Side-chain replacements in a nanobody designed against a histidine kinase domain

The target was a signal transduction histidine kinase dimerisation/phosphoacceptor domain-containing protein from Pedobacter.

Target sequence: MDRIEDRLLSMISHQVRRYLGNIKGIFIVIDASEPEEAAFAEMKGVLRESIECLEESIRRMEKELKDKIGAKN

Starting nanobody, numbered sequentially rather than by an antibody scheme: QVQLVESGGGLVQAGGSLRLSCAASESILNKNFIGWFRQAPGPEREFVATILILFDYTYYRNSVKGRFTISRDNAKNTVYLQMNNMKPEDTAVYYCAALLMIKGPGEPPTQYWGQGTQVTVSS

Modelled complex:
Amino acid sequence: MDRIEDRLLSMISHQVRRYLGNIKGIFIVIDASEPEEAAFAEMKGVLRESIECLEESIRRMEKELKDKIGAKN
Amino acid sequence: QVQLVESGGGLVQAGGSLRLSCAASESILNKNFIGWFRQAPGPEREFVATILILFDYTYYRNSVKGRFTISRDNAKNTVYLQMNNMKPEDTAVYYCAALLMIKGPGEPPTQYWGQGTQVTVSS
């Protein structure tokens, strides 16, 4: 129980928050750029990659939890 | 909390160079967004340059591309802005900014801004 909670907290801190931070940072740049649509066009790739990495991090956390529940059964 | 301290500003002649430094009080440069913004006389800060550290991706305002370079030194917990071929329109207060996502429930995400450093480019 404590070991799974520690693992999930680590994944949140080191993976989820970093990718979410990138996404929010990209929008801070876009909001402060003129024209905004040009900044979005240039950063779209790294924005997409950040979102995909975030999705993968969430899937990994779900698998960790599911595996722990399955081991109890 | 996190403190960002800019240095390296001053007076420079057009065509000259300056290097700005942004020292962070914590090891945040390998985790999140950090960037440079500037404010000339007028209402709005404008974006200058950013580094997305996780992807080692840099992005620049068009008017500074080829003249300015953002870089980092993780050992010194510092981000730099090398400004070459400077022009009078680069005159502004330059701010370093970082975004730190909250570590726990109930805390909002926090933007951290330095105090600013004046850069003046004379004709």

All structures and effects on binding described here were computed, and none was measured in a laboratory.

The first candidate was F55Q+Y59R+M101H. In the binder's CDR2, F55 had rested against target Y19, N22, V46, E49 and S50, and Y59 against target V29, A39, E42 and M43. In CDR3, M101 had touched target R17, L20, G21 and K24. Next to the baseline, meaning the best design so far, the variant was predicted to bind equally well, so it was not kept. Q55 hydrogen-bonded to target N22 and S50, R59 took over a salt bridge to target E42 from binder K65, and H101 made no lasting contact. The polar gains may have offset the lost packing.

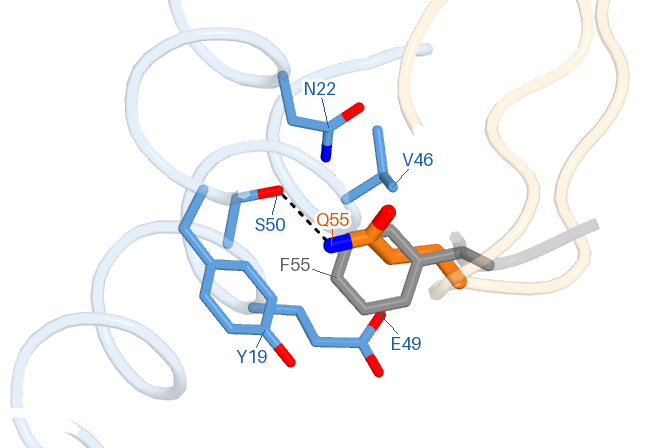
F55Q beside target Y19, N22, V46, E49 and S50, with the old side chain gray, the new one orange and target residues blue. These views use one predicted model apiece and draw its polar contacts as dashes; the discussion ignores those that don't recur across predictions.

K103E reversed the charge of a CDR3 residue that had no consistent contact with the target. Predicted affinity stayed about level, and the baseline stood. E103 was also out of contact, which probably explained the indifference, although binder N32 now touched target R18 and G21.

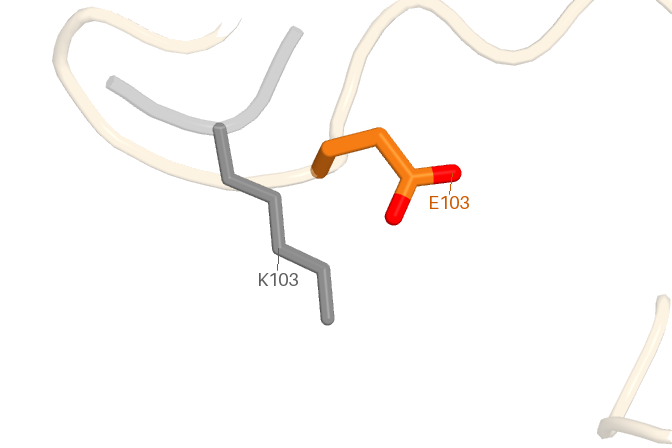
K103E, with the old binder superimposed on the new pose and no target residue near enough to draw.

L52D replaced a CDR2 leucine that lay against target I26 and V46. The model suggested that this left the binder less able to bind, and the replacement was dropped. No reliable pose emerged. A carboxylate between hydrophobic side chains would give up water without gaining a partner, a likely source of the penalty.

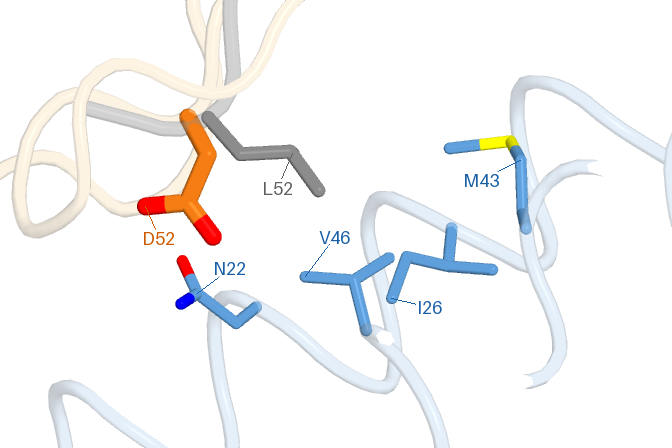
L52D overlaid on the earlier pose, with target N22, I26, M43 and V46.

L54W enlarged a CDR2 residue that touched target R18, Y19 and N22. In its presence, modelled binding appeared essentially unaffected, and leucine stayed. W54 still met target R18 and Y19 but not N22, while binder F55 reached target C53. The site seemed to have room for a larger ring without rewarding it.

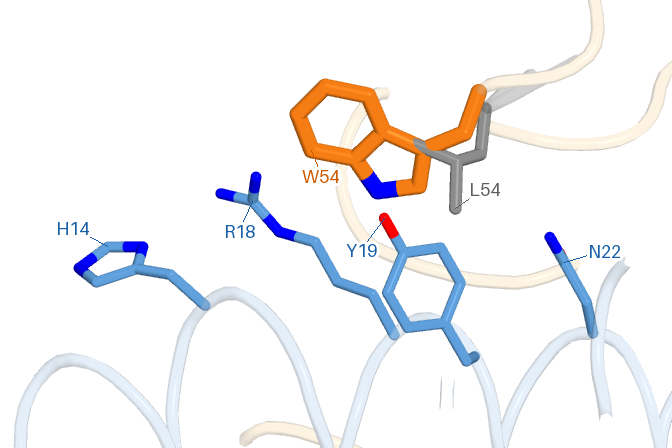
L54W with target H14, R18, Y19 and N22.

F33R+Y57A+M101F changed all three CDRs. Binder F33 had covered target G25 and V29, Y57 had touched target V46, and M101 had lain along target R17, L20, G21 and K24. Predicted binding trailed that of the baseline by a wide margin, and the candidate was discarded. The model could not place it with confidence. Putting a charge on a nonpolar patch and removing the ring at 57 were both plausible costs, but no single replacement could be blamed.

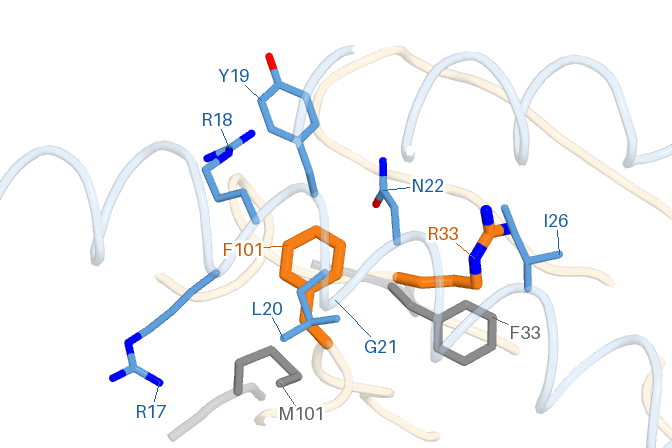
M101F and F33R overlaid on the earlier pose, with target R17, R18, Y19, L20, G21, N22 and I26.

G104K added a long, positive side chain to a CDR3 glycine that only grazed target R17. Next to the baseline, this variant was expected to bind about as well, and it was set aside. K104 found no stable partner, and binder L54 lost touch with target N22. The lysine probably remained in solvent.

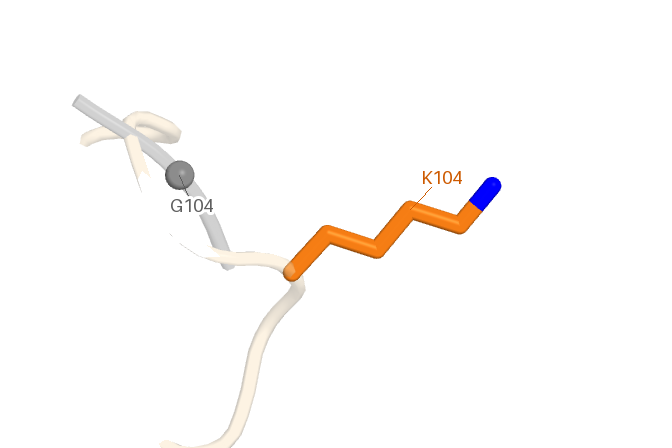
G104K, with the old binder superimposed on the new pose and no target residue within drawing range.

Y59D replaced the CDR2 tyrosine that spanned target V29, A39, E42 and M43. Computed affinity fell sharply, so tyrosine was retained. There was no dependable pose to inspect. Aspartate would remove most of the packing surface and bring a negative charge near target E42, where the positive arginine of the first candidate had formed a salt bridge.

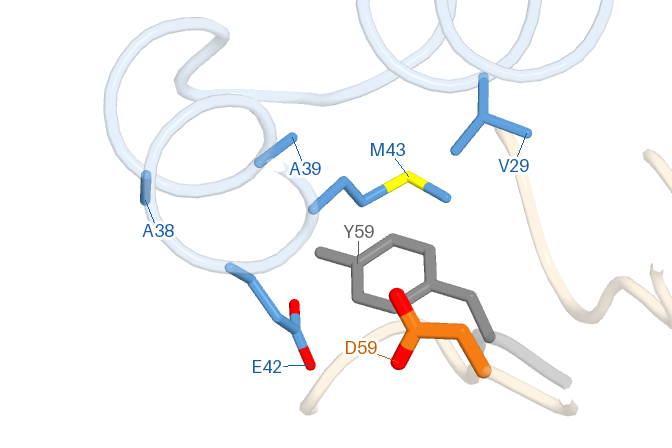
Y59D with target V29, A38, A39, E42 and M43.

L52F put an aromatic ring in place of the leucine that touched target I26 and V46. It was predicted to leave the binder better able to bind, and it became the baseline. F52 lay across target G25, I26 and V29. Binder N32 gained contact with target G21, while binder F33 and T50 drew away from target V29, and binder F37 from target I28. A glycine leaves an open patch on a helix, and the ring probably covered this one better than leucine could. Together with L52D, this suggested a preference for hydrophobic bulk.

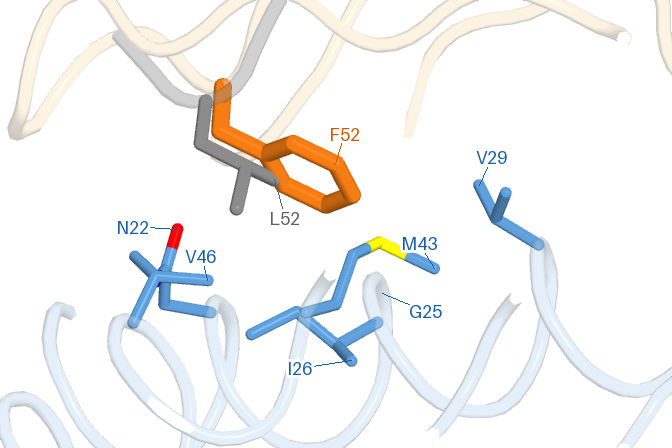
L52F with target N22, G25, I26, V29, M43 and V46.

I102P altered a CDR3 residue with no persistent target contact. With proline present, predicted binding appeared much the same, and the baseline did not change. P102 just brushed target R17. The loop apparently accepted the more restricted backbone but gained little from it.

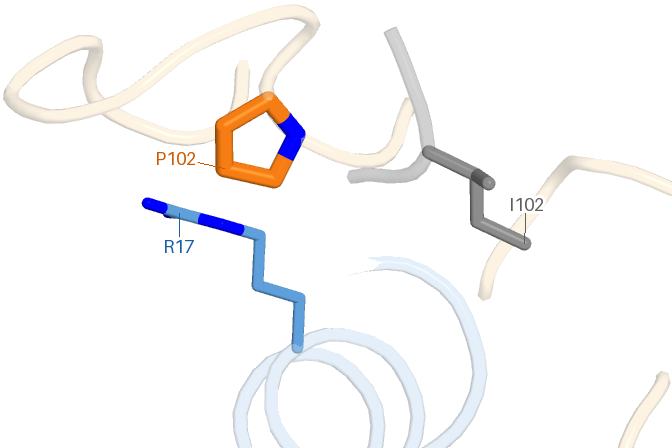
I102P near target R17, with the old binder superimposed on the new pose.

L99A shortened a CDR3 leucine that now leaned on target I28. Modelled binding resembled that of the baseline, and leucine was kept. A99 no longer reached the target, but binder M101 picked up target K24 and I28, perhaps compensating. Binder F37 lost its contact and F47 its backbone hydrogen bond with target A32, and binder P109 left target K24, all without an evident net cost.

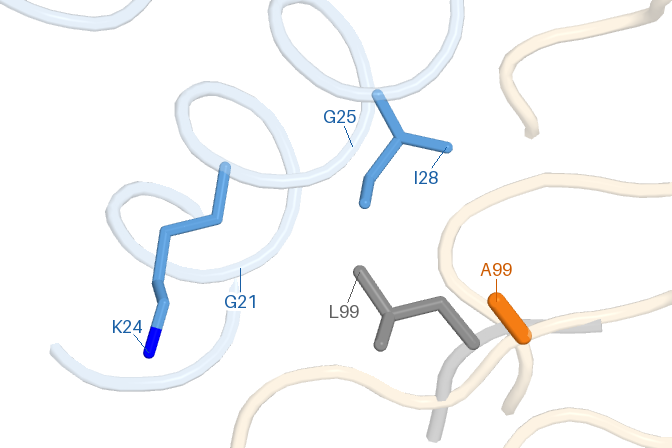
L99A with target G21, K24, G25 and I28.

The next candidate was F52L+Y59D+G106R. Binder F52 had covered target G25, I26 and V29. Y59 had hydrogen-bonded to target E42 in addition to its packing, and G106 in CDR3 had lightly touched target R17. Next to the baseline, the variant was predicted to bind far worse and was rejected. Its placement was uncertain. It undid the gain at 52 and included Y59D, which had been very costly alone, so it revealed little about G106R.

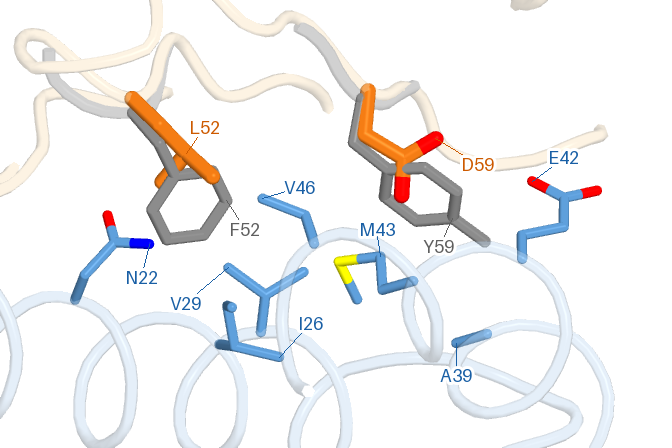
Y59D and F52L overlaid on the earlier pose, with target N22, I26, V29, A39, E42, M43 and V46.

Q111L changed a CDR3 glutamine that rested on target I28. Expected affinity stayed roughly level, and the replacement was not adopted. L111 made only glancing contact with that isoleucine, so its greater hydrophobicity probably had little surface to act on.

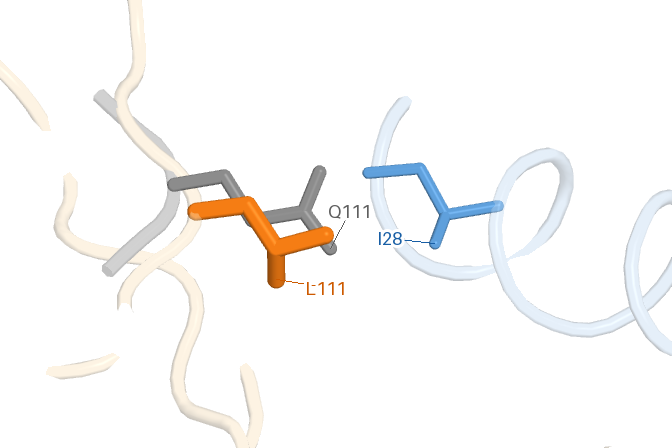
Q111L beside target I28.

N32D+F52E+G104S again touched each CDR. Binder N32, in CDR1, had hydrogen-bonded to the backbone of target R18 and lain against target G21. F52 had covered target G25, I26 and V29, and G104 had skimmed target R17. The combination was predicted to leave the binder much less able to bind, and it was dropped. The model settled on no trustworthy pose. An acid at 52 was a reasonable suspect given L52D, though the three effects could not be separated.

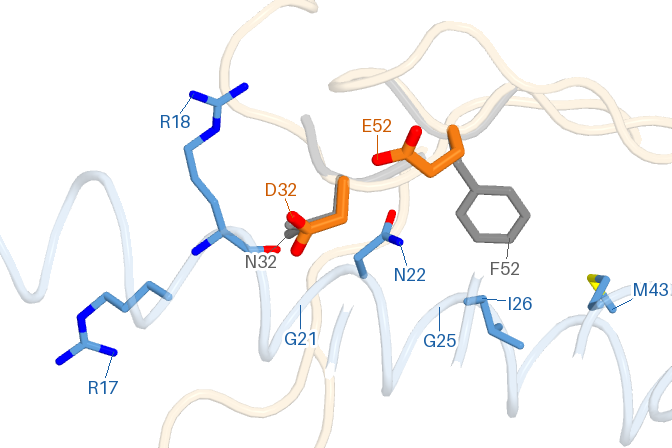
F52E and N32D overlaid on the earlier pose, with target R17, R18, G21, N22, G25, I26 and M43.

Y59D was then tried alone on the baseline containing F52, where the tyrosine touched target V29, A39, E42 and M43 and hydrogen-bonded to E42. In its presence, computed binding appeared greatly diminished, and tyrosine again stayed. This time the pose could be read: D59 sat close to the like charge of target E42, and binder P109 lost contact with target K24. This supported the idea that repulsion added to the loss of the ring.

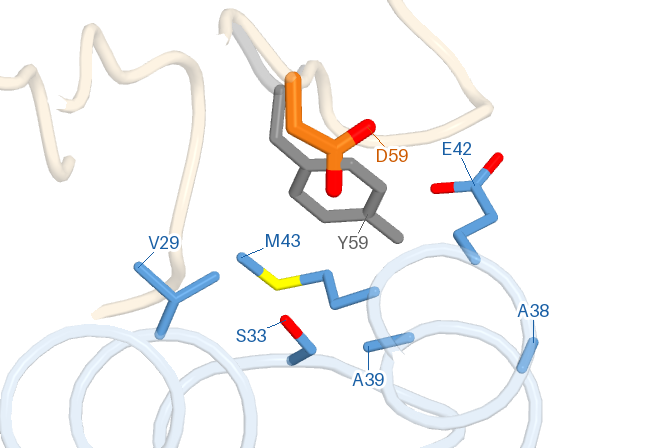
Y59D with target V29, S33, A38, A39, E42 and M43.

G104L placed a hydrophobic side chain on the CDR3 glycine at the fringe of target R17. Predicted binding was similar to that of the baseline, so glycine remained. Like lysine before it, leucine formed no regular contact, suggesting that side chains here had little to grip.

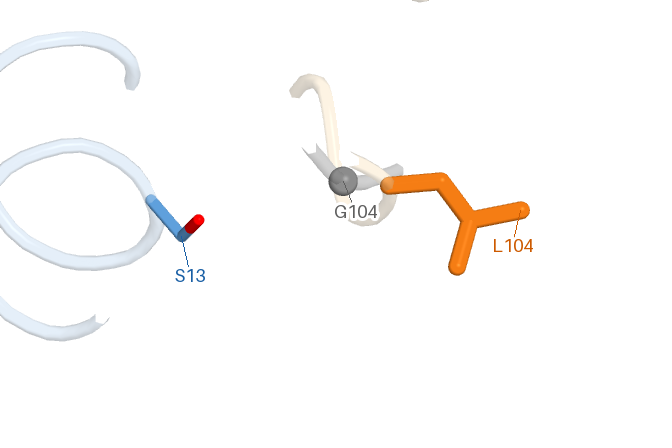
G104L near target S13.

N32I replaced the CDR1 asparagine that touched target G21 and hydrogen-bonded to the backbone of target R18. Next to the baseline, this variant was predicted to bind better, and it was carried forward. I32 kept the contact with target G21 and gave up the hydrogen bond. An interface hydrogen bond often does little more than replace one to water, so nonpolar cover for this second helical glycine may have been worth more.

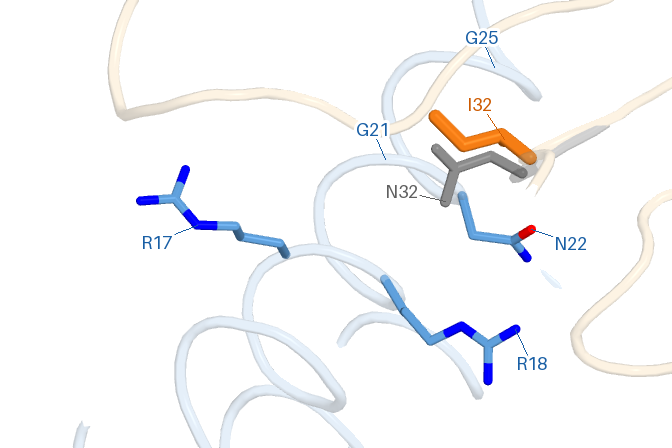
N32I with target R17, R18, G21, N22 and G25.

L99R introduced a charge at the CDR3 leucine lying against target I28. Modelled affinity fell steeply, and the baseline was unchanged. R99 still touched target I28, but the whole pose shifted. Binder I32 and F33 left target G21 and G25, and binder F47 lost its backbone hydrogen bond to target A32. New framework contacts formed, from binder F37, E44 and R45 to target V29, P35 and A32 respectively. Since alanine had been tolerated, the trouble was probably the arginine's size or charge rather than the absence of leucine.

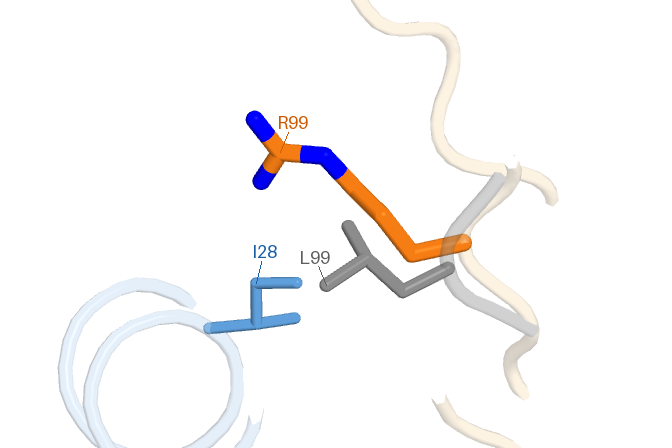
L99R beside target I28, with the old binder superimposed on the new pose.

In K31F+Y59F+K103E, binder K31 in CDR1 had lacked a stable contact, Y59 had lain against target V29, A39, E42 and M43, and K103 had made a backbone hydrogen bond to target R17. The set was predicted to leave the binder better able to bind, and it became the baseline. F31 grazed target R18, and F59 preserved the tyrosine's packing without a hydroxyl. E103 was out of contact, the backbone of binder E107 bonded to target R17, and binder M101 lost a contact with target R18. These modest changes did not clearly explain the gain. K103E had been neutral on an earlier baseline, and neither of the other replacements was tested alone.

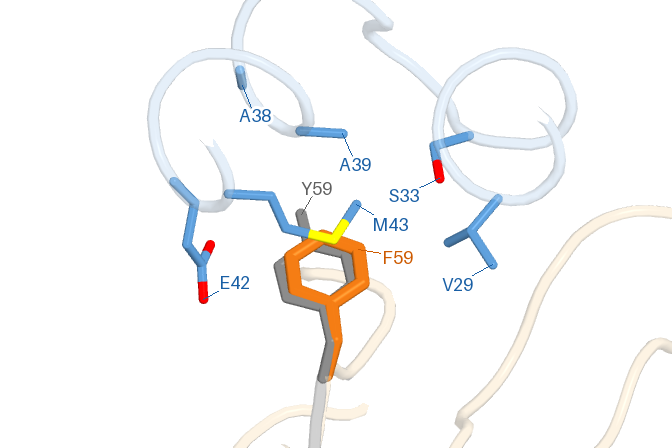
Y59F with target V29, S33, A38, A39, E42 and M43.

That design, carrying K31F+N32I+L52F+Y59F+K103E, was the best overall. It was predicted to bind far better than the starting nanobody, with a confidently modelled interface.

Final sequence: QVQLVESGGGLVQAGGSLRLSCAASESILNFIFIGWFRQAPGPEREFVATIFILFDYTFYRNSVKGRFTISRDNAKNTVYLQMNNMKPEDTAVYYCAALLMIEGPGEPPTQYWGQGTQVTVSS

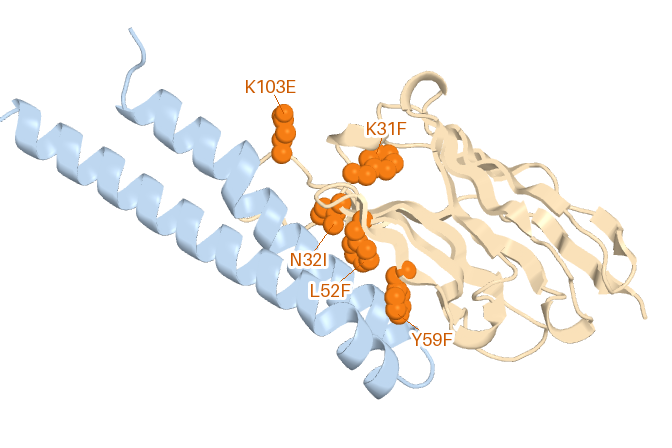
The final complex, with the target pale blue, the binder pale orange and side chains that differ from the start as orange spheres.

The predictions favored a largely nonpolar, aromatic face against the target's helices. The clearest gains came from isoleucine at binder 32, over target G21, and phenylalanine at binder 52, over target G25, I26 and V29. Binder F33 and L99 and the framework residues F37 and F47 extended this cover across target I28 and A32. In CDR2, L54 met target R18 and Y19, while F55, Y57 and F59 lined the stretch from target A39 to C53. Position 59 was well served by either aromatic residue tried, and accepted arginine in one combination. Polar contacts completed the interface: a salt bridge from binder K65 to target E42, a backbone hydrogen bond from binder F47 to target A32, and bonds from the CDR3 backbone to target R17.

The single replacements tried at binder 54, 102, 103, 104 and 111 made little predicted difference. The predictions argued against acids in the hydrophobic site at 52, a negative charge at 59 beside target E42, and a long, charged side chain at 99 against target I28.